Target, DNA-binding protein HU-beta from Bacteroidales (possibly one domain of it): MNKTELTKQIAETLNIPHTESIRYFNALQEVLTSELEREGTIILQGFGTFTPWRQNERPGRNPQNGTPCVIRRRLSVKFKPGKYLLEAMNAKGQ

Starting binder, a 92-residue minibinder: GGGEEEELARELQRAWDEGMREAMPIPAPIMRELFRKQAEEAAEEGEEEEEGYLVVEPGSPDFQMLLAAALIALMHALRSPRAVLRRRAAAQ

A model of the two together, with the target as the first chain:
């Protein structure tokens, strides 16, 4: 599902114009990405927690020739669901 | 006084909590699919399944789905505290 399809579903779900859903989605993406890049943690109480996660540099191998190399540190995001989201995800739809 | 400010803070906290809890069935299907998808990918790669969290890269399709779920939860949850503030402003 691409960004256009996601923002259309957001607009339908929230009953707002598609242009507004795009604007809100872009703003949220900018805020979350900026905070995570500066090593901040984001907590949406009840929904979950976004934590920046960086893998340490470590030995690896070049897949073409098997020579040792260093796998560089890169940024990922760990998301841990909060209690209300966990309860809803574990509840079957019946 | 200070008592009214403390009561407002408690009322806002209760409204947020209720709003988030009531909102969660809406984004929950998106989040279930994300967790299912990552569990399948980990199993195919022979990795151990890690308990209770997602690892996503910023800008990835999975991150965009996570953002969509978060936005839905936020927009729904914020309706309750805003209604509290609107009622208190009207009462003055």
């Amino acid at each position: 599902m691409n960004k256009t399809e996601l923002t259309k579903q957001i607009a339908e779900t929230l009953n707002i114009p598609h242009t507004e859903s795009i604007r809100y989605f872009n703003a949220l993406q900018e805020v979350l990405t900026s905070e995570l890049e500066r090593e901040g943690t984001i907590i949406l109480q009840g929904f979950g927690t976004f934590t920046p996660w960086r893998q340490n540099e470590r030995p690896g191998r070049n897949p073409q020739n098997g020579t040792p190399c260093v796998i560089r540190r890169r940024l990922s995001v760990k998301f841990k669901p909060g209690k209300y989201l966990l309860e809803a995800m574990n509840a079957k739809g019946q | 006084g200070g008592g009214e400010e403390e009561e407002l803070a408690r009322e806002l906290q209760r409204a947020w909590d209720e709003g988030m809890r009531e909102a969660m069935p809406i984004p929950a299907p998106i989040m279930r699919e994300l967790f299912r998808k990552q569990a399948e990918e980990a199993a195919e790669e022979g990795e151990e399944e890690e308990e209770g969290y997602l690892v996503v890269e910023p800008g990835s399709p999975d991150f965009q789905m996570l953002l969509a779920a978060a936005l839905i939860a936020l927009m729904h949850a914020l309706r309750s505290p805003r209604a509290v503030l609107r009622r208190r402003a009207a009462a003055q």

HU proteins are small bacterial proteins that bind DNA. Everything said here about structure or binding is computed; none of it has been measured in a laboratory.

The binder meets the target through two helices and a strand. Helix 1 lies near the target's F47, Y84, L85, A88 and M89. The strand, around L54 to E57, pairs with the target strand that holds V77 and F79. Helix 2 covers a greasy groove lined by the target's I10, Y24, F25, L28 and L32, and its alanines sit close to the target's F47. The baseline is the best design so far, at first the starting binder, and each step is compared with it.

## Step 1: M31V, Y53R, L67Q, L71E

In the baseline, M31 on helix 1 touches the target's F79, L85 and M89, and Y53, in the loop before the strand, touches K78 and K80. On helix 2, L67 covers F25, L28, Q29 and L32, while L71 reaches I10, Y24, F25 and L28. All four change together.

Predicted affinity decreases, and the baseline stays. Q67 gains an H-bond to the backbone of F25 but loses L32, and E71 loses L28. R53 sits near K78, which has the same charge. A likely reason is that polar and charged groups suit the greasy groove poorly, though the step cannot separate the edits.

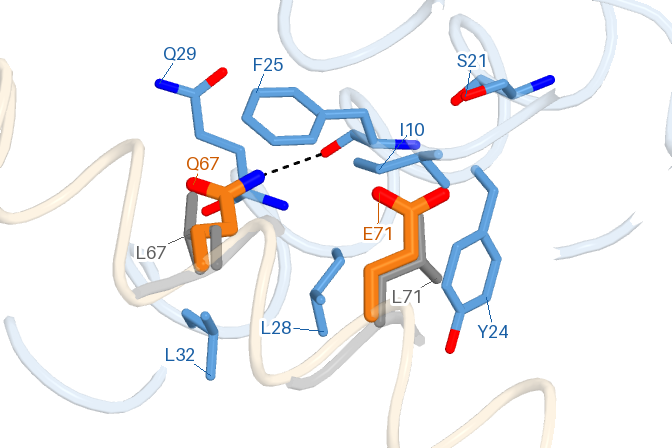
L71E and L67Q beside target residues I10, Y24, F25, L28 and L32, with old side chains gray, new ones orange and the target blue. In every panel, a dashed line is a polar contact in that particular model; the discussion ignores those that don't recur across predictions.

## Step 2: Q64D

Q64 sits near the start of helix 2, against the target's F25. This edit makes the side chain shorter and negatively charged.

It is predicted to be harmless, with affinity about level, so the baseline keeps Q64. D64 still touches F25, which fits a position that asks little of its side chain.

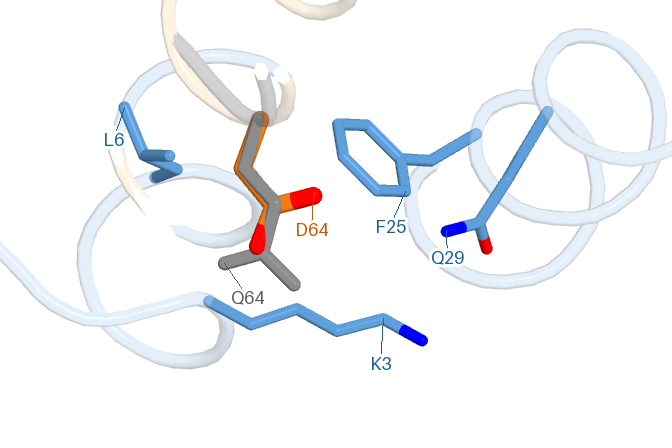
Q64D near target residues F25 and Q29.

## Step 3: D17N, P58I, F63Y, Q64D

D17 on helix 1 makes only slight contact with the target's Q45 and Y84. P58, just after the strand, touches L75 and V77. F63 on helix 2 lies loosely near T33 and V77, and Q64 again meets F25.

The set is expected to help, and all four edits join the baseline. I58 now forms a backbone H-bond with the target's L75 and touches L36 and S76. Y63 adds an H-bond to T33, N17 rests on Y84, and D64 stays on F25. The extra H-bonds probably contribute. Q64D made no difference alone on this same baseline, but the other three edits cannot be told apart.

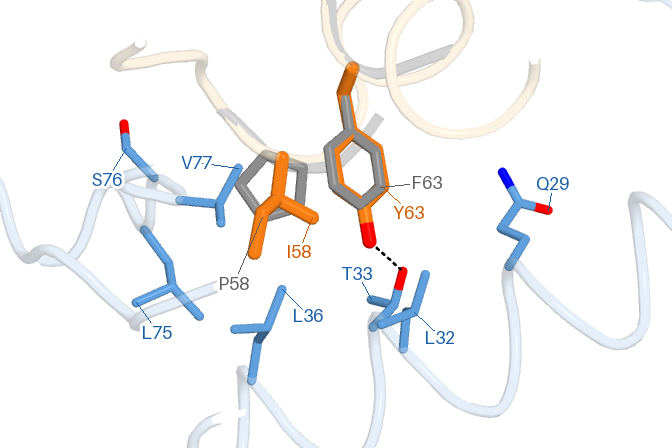
P58I and F63Y near target residues T33, L36, L75, S76 and V77.

## Step 4: P27V

P27 lies within helix 1 and touches the target's F47. The edit trades it for another small, greasy residue.

There is a predicted gain, and V27 joins the baseline. With only one edit, the credit is clear. V27 keeps the contact with F47, M31 now reaches F47 too, and M24 moves from F47 to A88. Since the direct contact hardly changes, the gain may come from removing a proline, which fits poorly inside a helix.

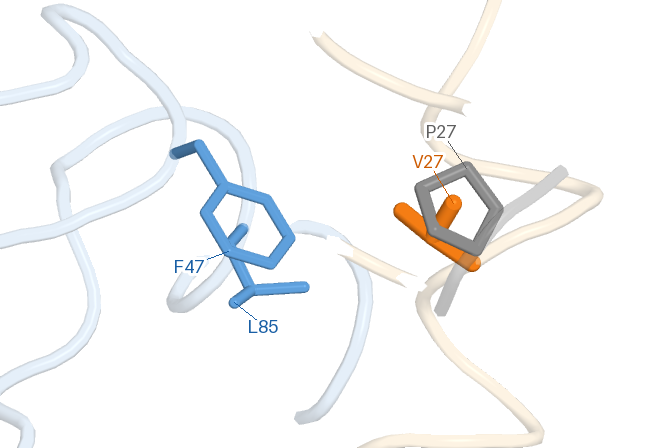
P27V beside target residues F47 and L85.

## Step 5: N17H, Y53G, L66I, I72F

N17 touches the target's Y84, and Y53 touches K78 and K80. On helix 2, L66 sits on F50 and F79, and I72 sits on T13.

Together these edits are expected to hurt, so none is kept. H17 gains an H-bond to Y84, and I66 holds both of its contacts. F72 turns from T13 to L6, Q9 and I10. G53 has almost nothing left to offer K78 and K80, since glycine lacks a side chain; that is the plainest loss, though not a proven cause.

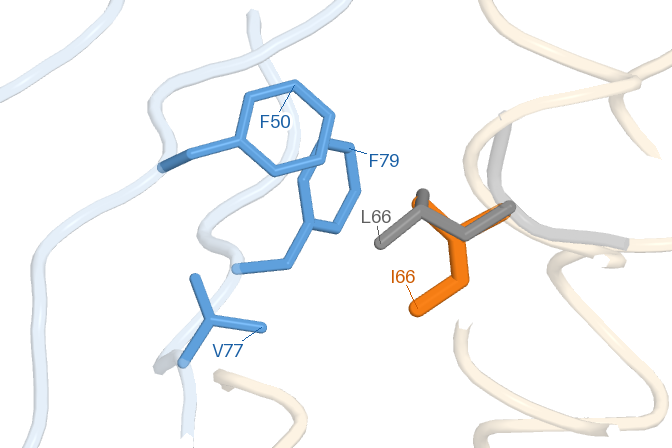
L66I near target residues F50, V77 and F79.

## Step 6: R21S, V56L, A70L, L71S

R21 on helix 1 touches the target's Y84. V56 pairs backbone to backbone with V77 in the strand. On helix 2, A70 sits on F47, and L71 fills the groove at I10, Y24, F25 and L28.

The outcome is a predicted loss, and the baseline is unchanged. S71 keeps only Y24, to which its backbone forms an H-bond. L70 spreads over L28, L44, F47 and F50, L56 keeps the strand pairing, and S21 almost leaves Y84. Serine is probably too small and polar to fill the groove as leucine does, but the edits came as a set.

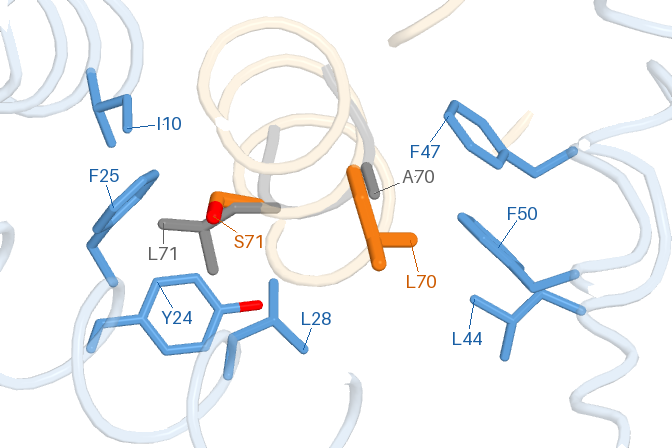
L71S and A70L near target residues I10, Y24, F25, L28, F47 and F50.

## Step 7: F35Y, Y53W, L54V, Y63K

F35, late in helix 1, touches the target's P81 and M89. Y53 touches K78 and K80, and L54 both pairs with F79 through its backbone and covers it. Y63 touches L32 and V77 and H-bonds to T33.

This combination is predicted to be harmful, and the baseline stands. Neither W53 nor V54 keeps a steady contact, Y35 holds only P81, and K63 H-bonds to Q29 instead of T33. The start of the strand has lost its grip. Valine is greasy like leucine, so the contacts do not say why.

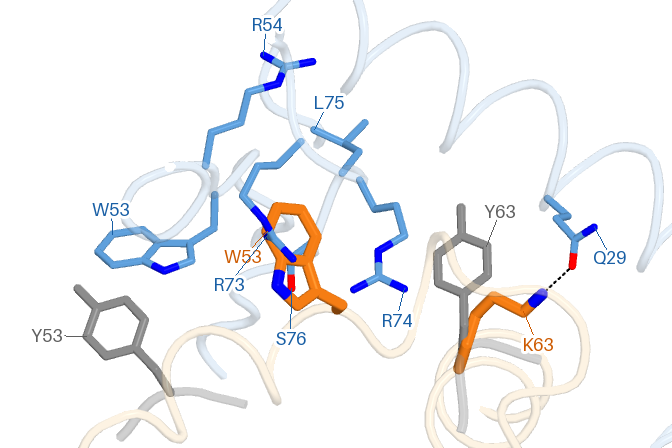
Y53W and Y63K near target residues Q29, W53, R74 and L75, with the old binder laid onto the new pose.

## Step 8: R21Y, A28T, V55I, L67Y

R21 touches the target's Y84, and A28 nestles against A88 and M89. V55 in the strand touches W53 and K78, and L67 covers F25, L28, Q29 and L32.

Predicted affinity decreases sharply, so the baseline does not move. Yet all the listed contacts of the old residues survive, and Y67 even adds an H-bond to the backbone of Q29. The contacts do not explain the loss.

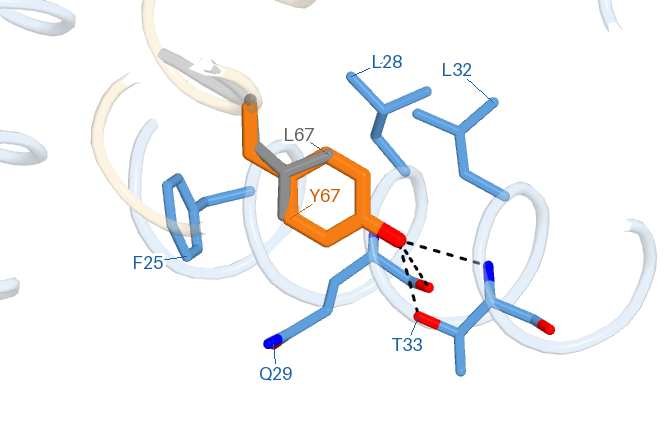
L67Y near target residues F25, L28, Q29 and L32.

## Step 9: E51P, V55T, M65R, P81Q

E51, in the loop before the strand, and P81, near the end of helix 2, have no steady contact with the target. V55 touches W53 and K78, and M65 on helix 2 only grazes L6.

The set is predicted to be helpful, and all four edits are carried forward. T55 keeps K78 but gives up W53, R65 still only grazes L6, and P51 and Q81 touch nothing. Nearby, the binder's R79 now contacts L14 and H-bonds to its backbone. Replacing a proline in helix 2 may have helped, but the contacts do not settle which edit matters.

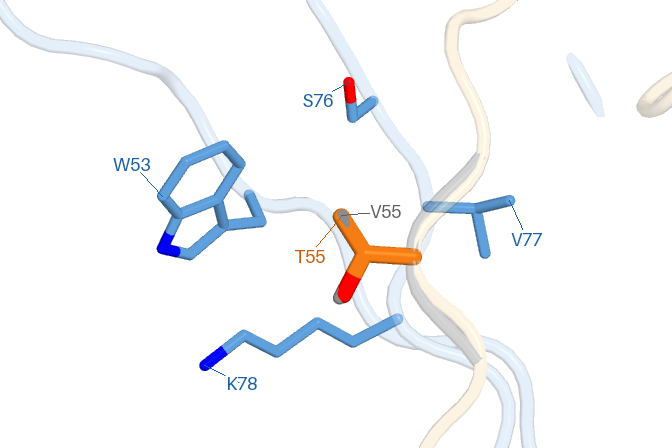
V55T near target residues W53, S76, V77 and K78.

## Step 10: N17D, R32A, T55V, Y63W

N17 touches the target's Y84. R32 on helix 1 H-bonds to the backbone of A88 and M89 and also touches M89 and K92. T55 touches K78, while Y63 H-bonds to T33 and touches V77.

Binding is predicted to stay about the same, and the baseline keeps its residues. D17 stays on Y84, A32 keeps only M89, and V55 swaps K78 for W53. W63 loses the H-bond but covers L32, F50 and V77. Its larger aromatic surface may offset what is lost elsewhere.

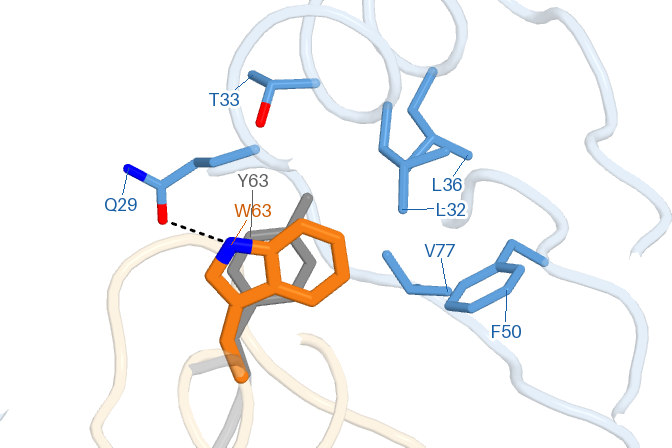
Y63W near target residues L32, T33, F50 and V77.

## Step 11: V27I, F35M, L67E, L71I

V27 touches the target's F47, and F35 touches P81 and M89. L67 covers F25, Q29 and L32, beside L71 on I10, Y24, F25 and L28.

These edits are expected to hurt, and none is adopted. E67 H-bonds to Q29 and T33 but leaves F25 and L32. I71 shifts away from I10 and Y24 towards Q29 and L32, M35 loses M89, and I27 gains L85. A charged group among greasy neighbors is a likely part of the problem, and the new H-bonds do not make up for it.

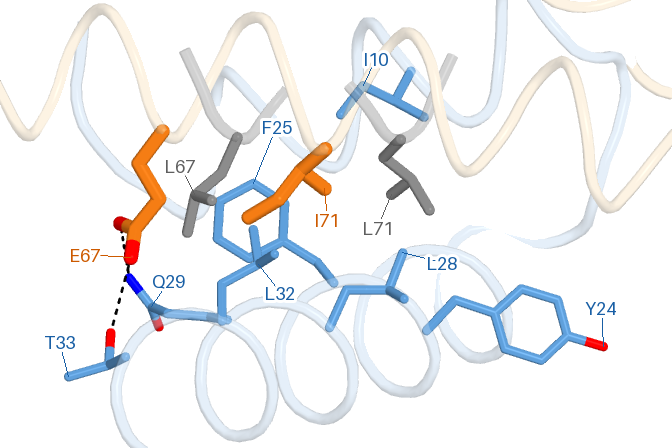
L71I and L67E near target residues I10, Y24, F25, L28, Q29 and L32.

## Step 12: A69Y, I72H, H76I, R79F

All four lie on helix 2. A69 sits on the target's F47, I72 on T13, and H76 just reaches L14. R79 touches L14 and H-bonds to its backbone.

The result is a predicted loss, leaving the baseline in place. Y69 leaves F47 for L6, H72 H-bonds to T13, I76 touches T13, and F79 covers L14 and I16 without the H-bond. Tyrosine is probably too bulky for alanine's place against F47, though the other edits may share the blame.

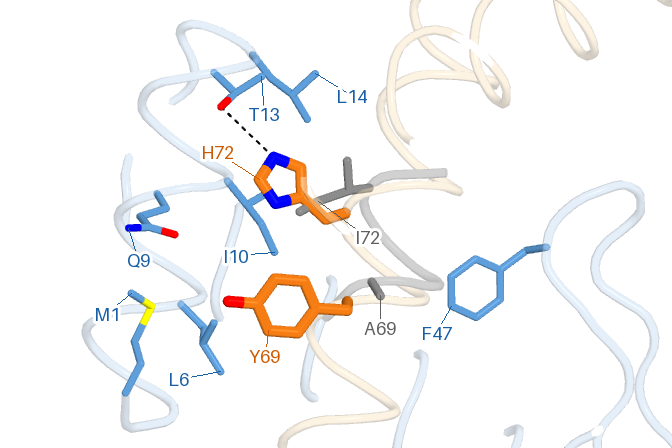
I72H and A69Y near target residues L6, Q9, I10, T13 and F47.

## Step 13: F35P, E57S, L66V, L71E

F35 touches the target's P81 and M89. E57, at the end of the strand, forms a salt bridge with R74. L66 covers F50 and F79, and L71 fills the groove at I10, Y24, F25 and L28.

A large predicted loss follows, and the baseline holds. P35 touches nothing, S57 loses the salt bridge, and E71 loses L28, while V66 keeps both contacts. Burying a charge in the groove is a plausible cause, but not an isolated one.

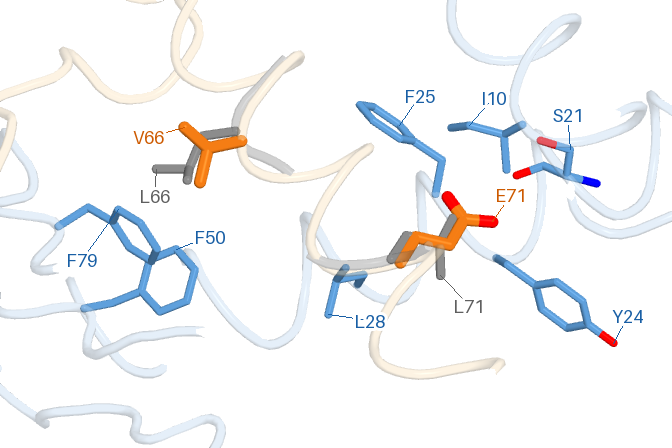
L71E and L66V near target residues I10, Y24, F25, L28, F50 and F79.

## Step 14: E50D, L66R, L67Y, A68E

E50, in the loop before the strand, forms a salt bridge with the target's K78. L66 covers F50 and F79, L67 covers F25, Q29 and L32, and A68 sits on L6 and I10.

Predicted affinity falls far below the baseline, which remains. D50 loses K78, and Y67 keeps only L32. R66 stays on F50 and F79 and H-bonds to the backbone of V77, while E68 moves to K3 and F25. Two new charges on a greasy stretch of helix 2 are a likely reason.

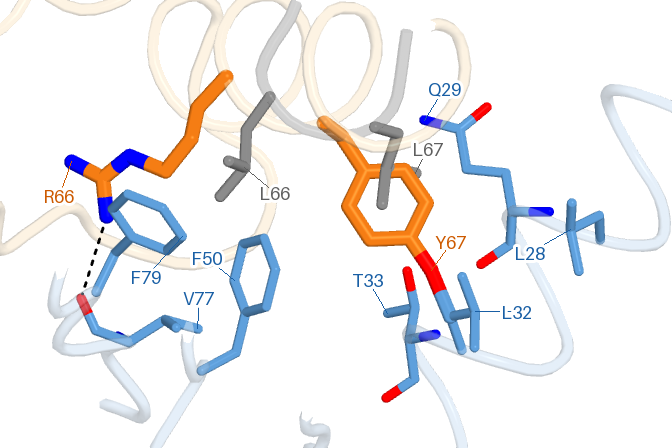
L67Y and L66R near target residues Q29, L32, F50, V77 and F79.

## Step 15: E57V

E57 touches the target's R74 and forms a salt bridge with it. Valine removes the charge.

The edit is predicted to be harmless, though E57 stays in the baseline. V57 still rests on R74. The salt bridge therefore seems to add little here.

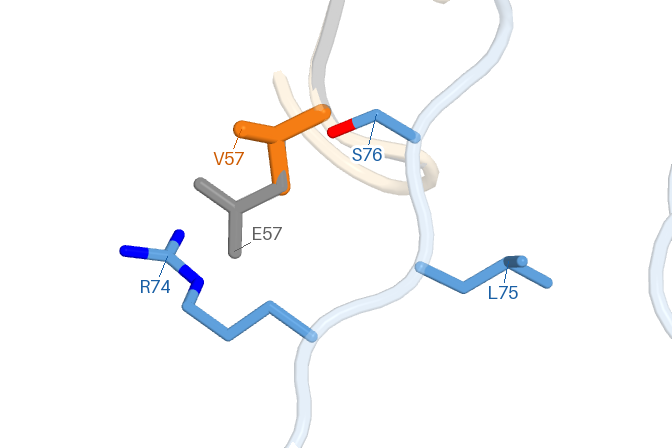
E57V near target residues R74, L75 and S76.

## Step 16: M24F, L66Q, L67I, M75P

M24 on helix 1 touches the target's Y84, L85 and A88. On helix 2, L66 covers F50 and F79, L67 covers F25, Q29 and L32, and M75 touches L14 and Y24.

The set is predicted to be harmful and is dropped. F24 keeps all three contacts, I67 trades L32 for L28, Q66 only skims its neighbors, and P75 loses Y24. A proline within helix 2 may disturb it, but the edits are not separated.

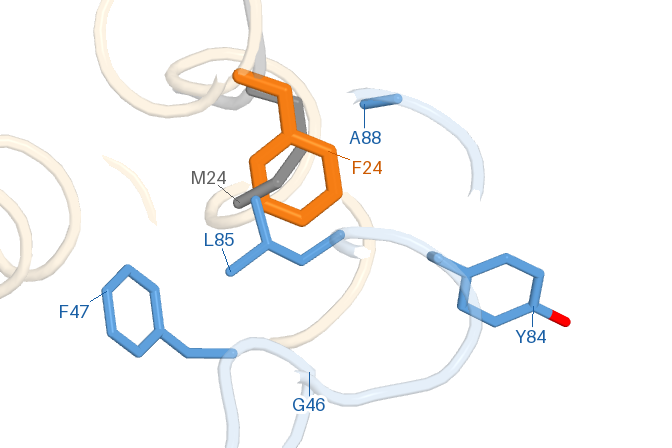
M24F near target residues F47, Y84, L85 and A88.

## Step 17: L54D, T55W, D64E, R79Q

L54 pairs with the target's F79 and covers it, and T55 touches K78. D64 sits on F25, and R79 holds L14 by contact and an H-bond to its backbone.

Predicted affinity decreases, and the baseline stays. D54 loses the pairing and most of its contact, W55 moves to W53 and S76, and Q79 touches nothing. E64 still meets F25. Aspartate's charge probably suits greasy F79 badly.

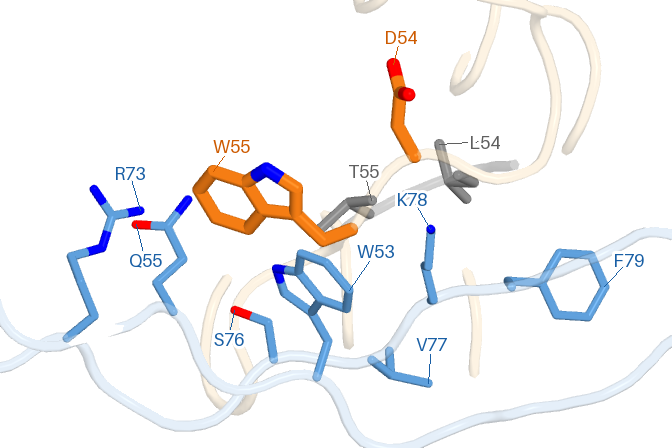
T55W and L54D near target residues W53, S76, V77, K78 and F79.

## Step 18: V56I, L66G, I72V, M75Y

V56 pairs with the target's V77. L66 covers F50 and F79, I72 sits on T13, and M75 touches L14 and Y24.

No real change is predicted, and the baseline is kept. I56 holds the pairing and G66 touches nothing. V72 adds L14, and Y75 adds I16. These new greasy contacts may offset the loss of L66.

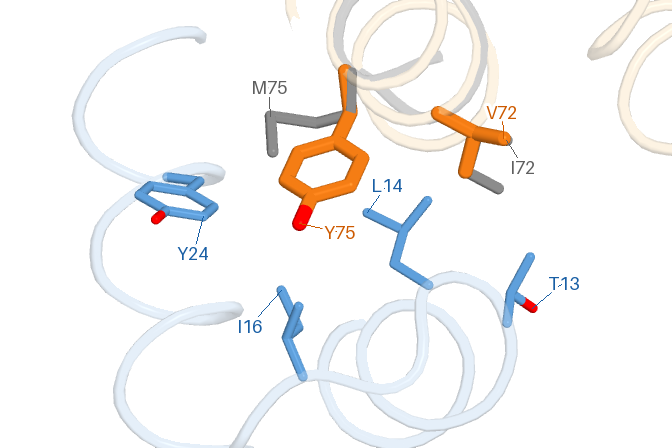
M75Y and I72V near target residues T13, L14, I16 and Y24.

## The final design

The last baseline is the overall best: GGGEEEELARELQRAWNEGMREAMPIVAPIMRELFRKQAEEAAEEGEEEEPGYLTVEIGSPDYDRLLAAALIALMHALRSQRAVLRRRAAAQ

It carries N17, V27, P51, T55, I58, Y63, D64, R65 and Q81, and its predicted affinity is far higher than the starting binder's.

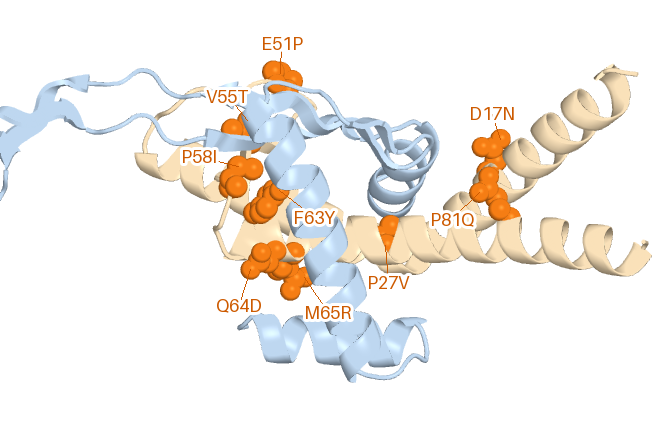
The whole final complex, with the target pale blue, the binder pale orange and the side chains that differ from the start shown as orange spheres.

## What this target wants from a binder

The predictions favor greasy side chains at 67 and 71, over the groove of I10, Y24, F25, L28 and L32. Every set that puts a polar or charged residue there loses, though always alongside other edits. Leucine is the safe choice, as sets with L67I, L67Y or L71I lose too.

Against the target's F47, they favor small residues at 69 and 70; the sets with A69Y and A70L both lose. V27 is the best-supported choice on helix 1, since P27V gains alone. Prolines within the helices are best avoided, with less certainty elsewhere, because F35P and M75P came in mixed sets.

In the strand, the backbone pairing with V77 and F79 is worth keeping, with leucine at 54. I58 extends it to L75. An aromatic residue at 63 looks suitable, as tyrosine arrives with a gain and tryptophan with no change, while lysine comes in a losing set.

Some positions are forgiving. Q64D and E57V are each harmless alone. L66 stays uncertain: most sets that replace it lose, but the one with glycine holds level.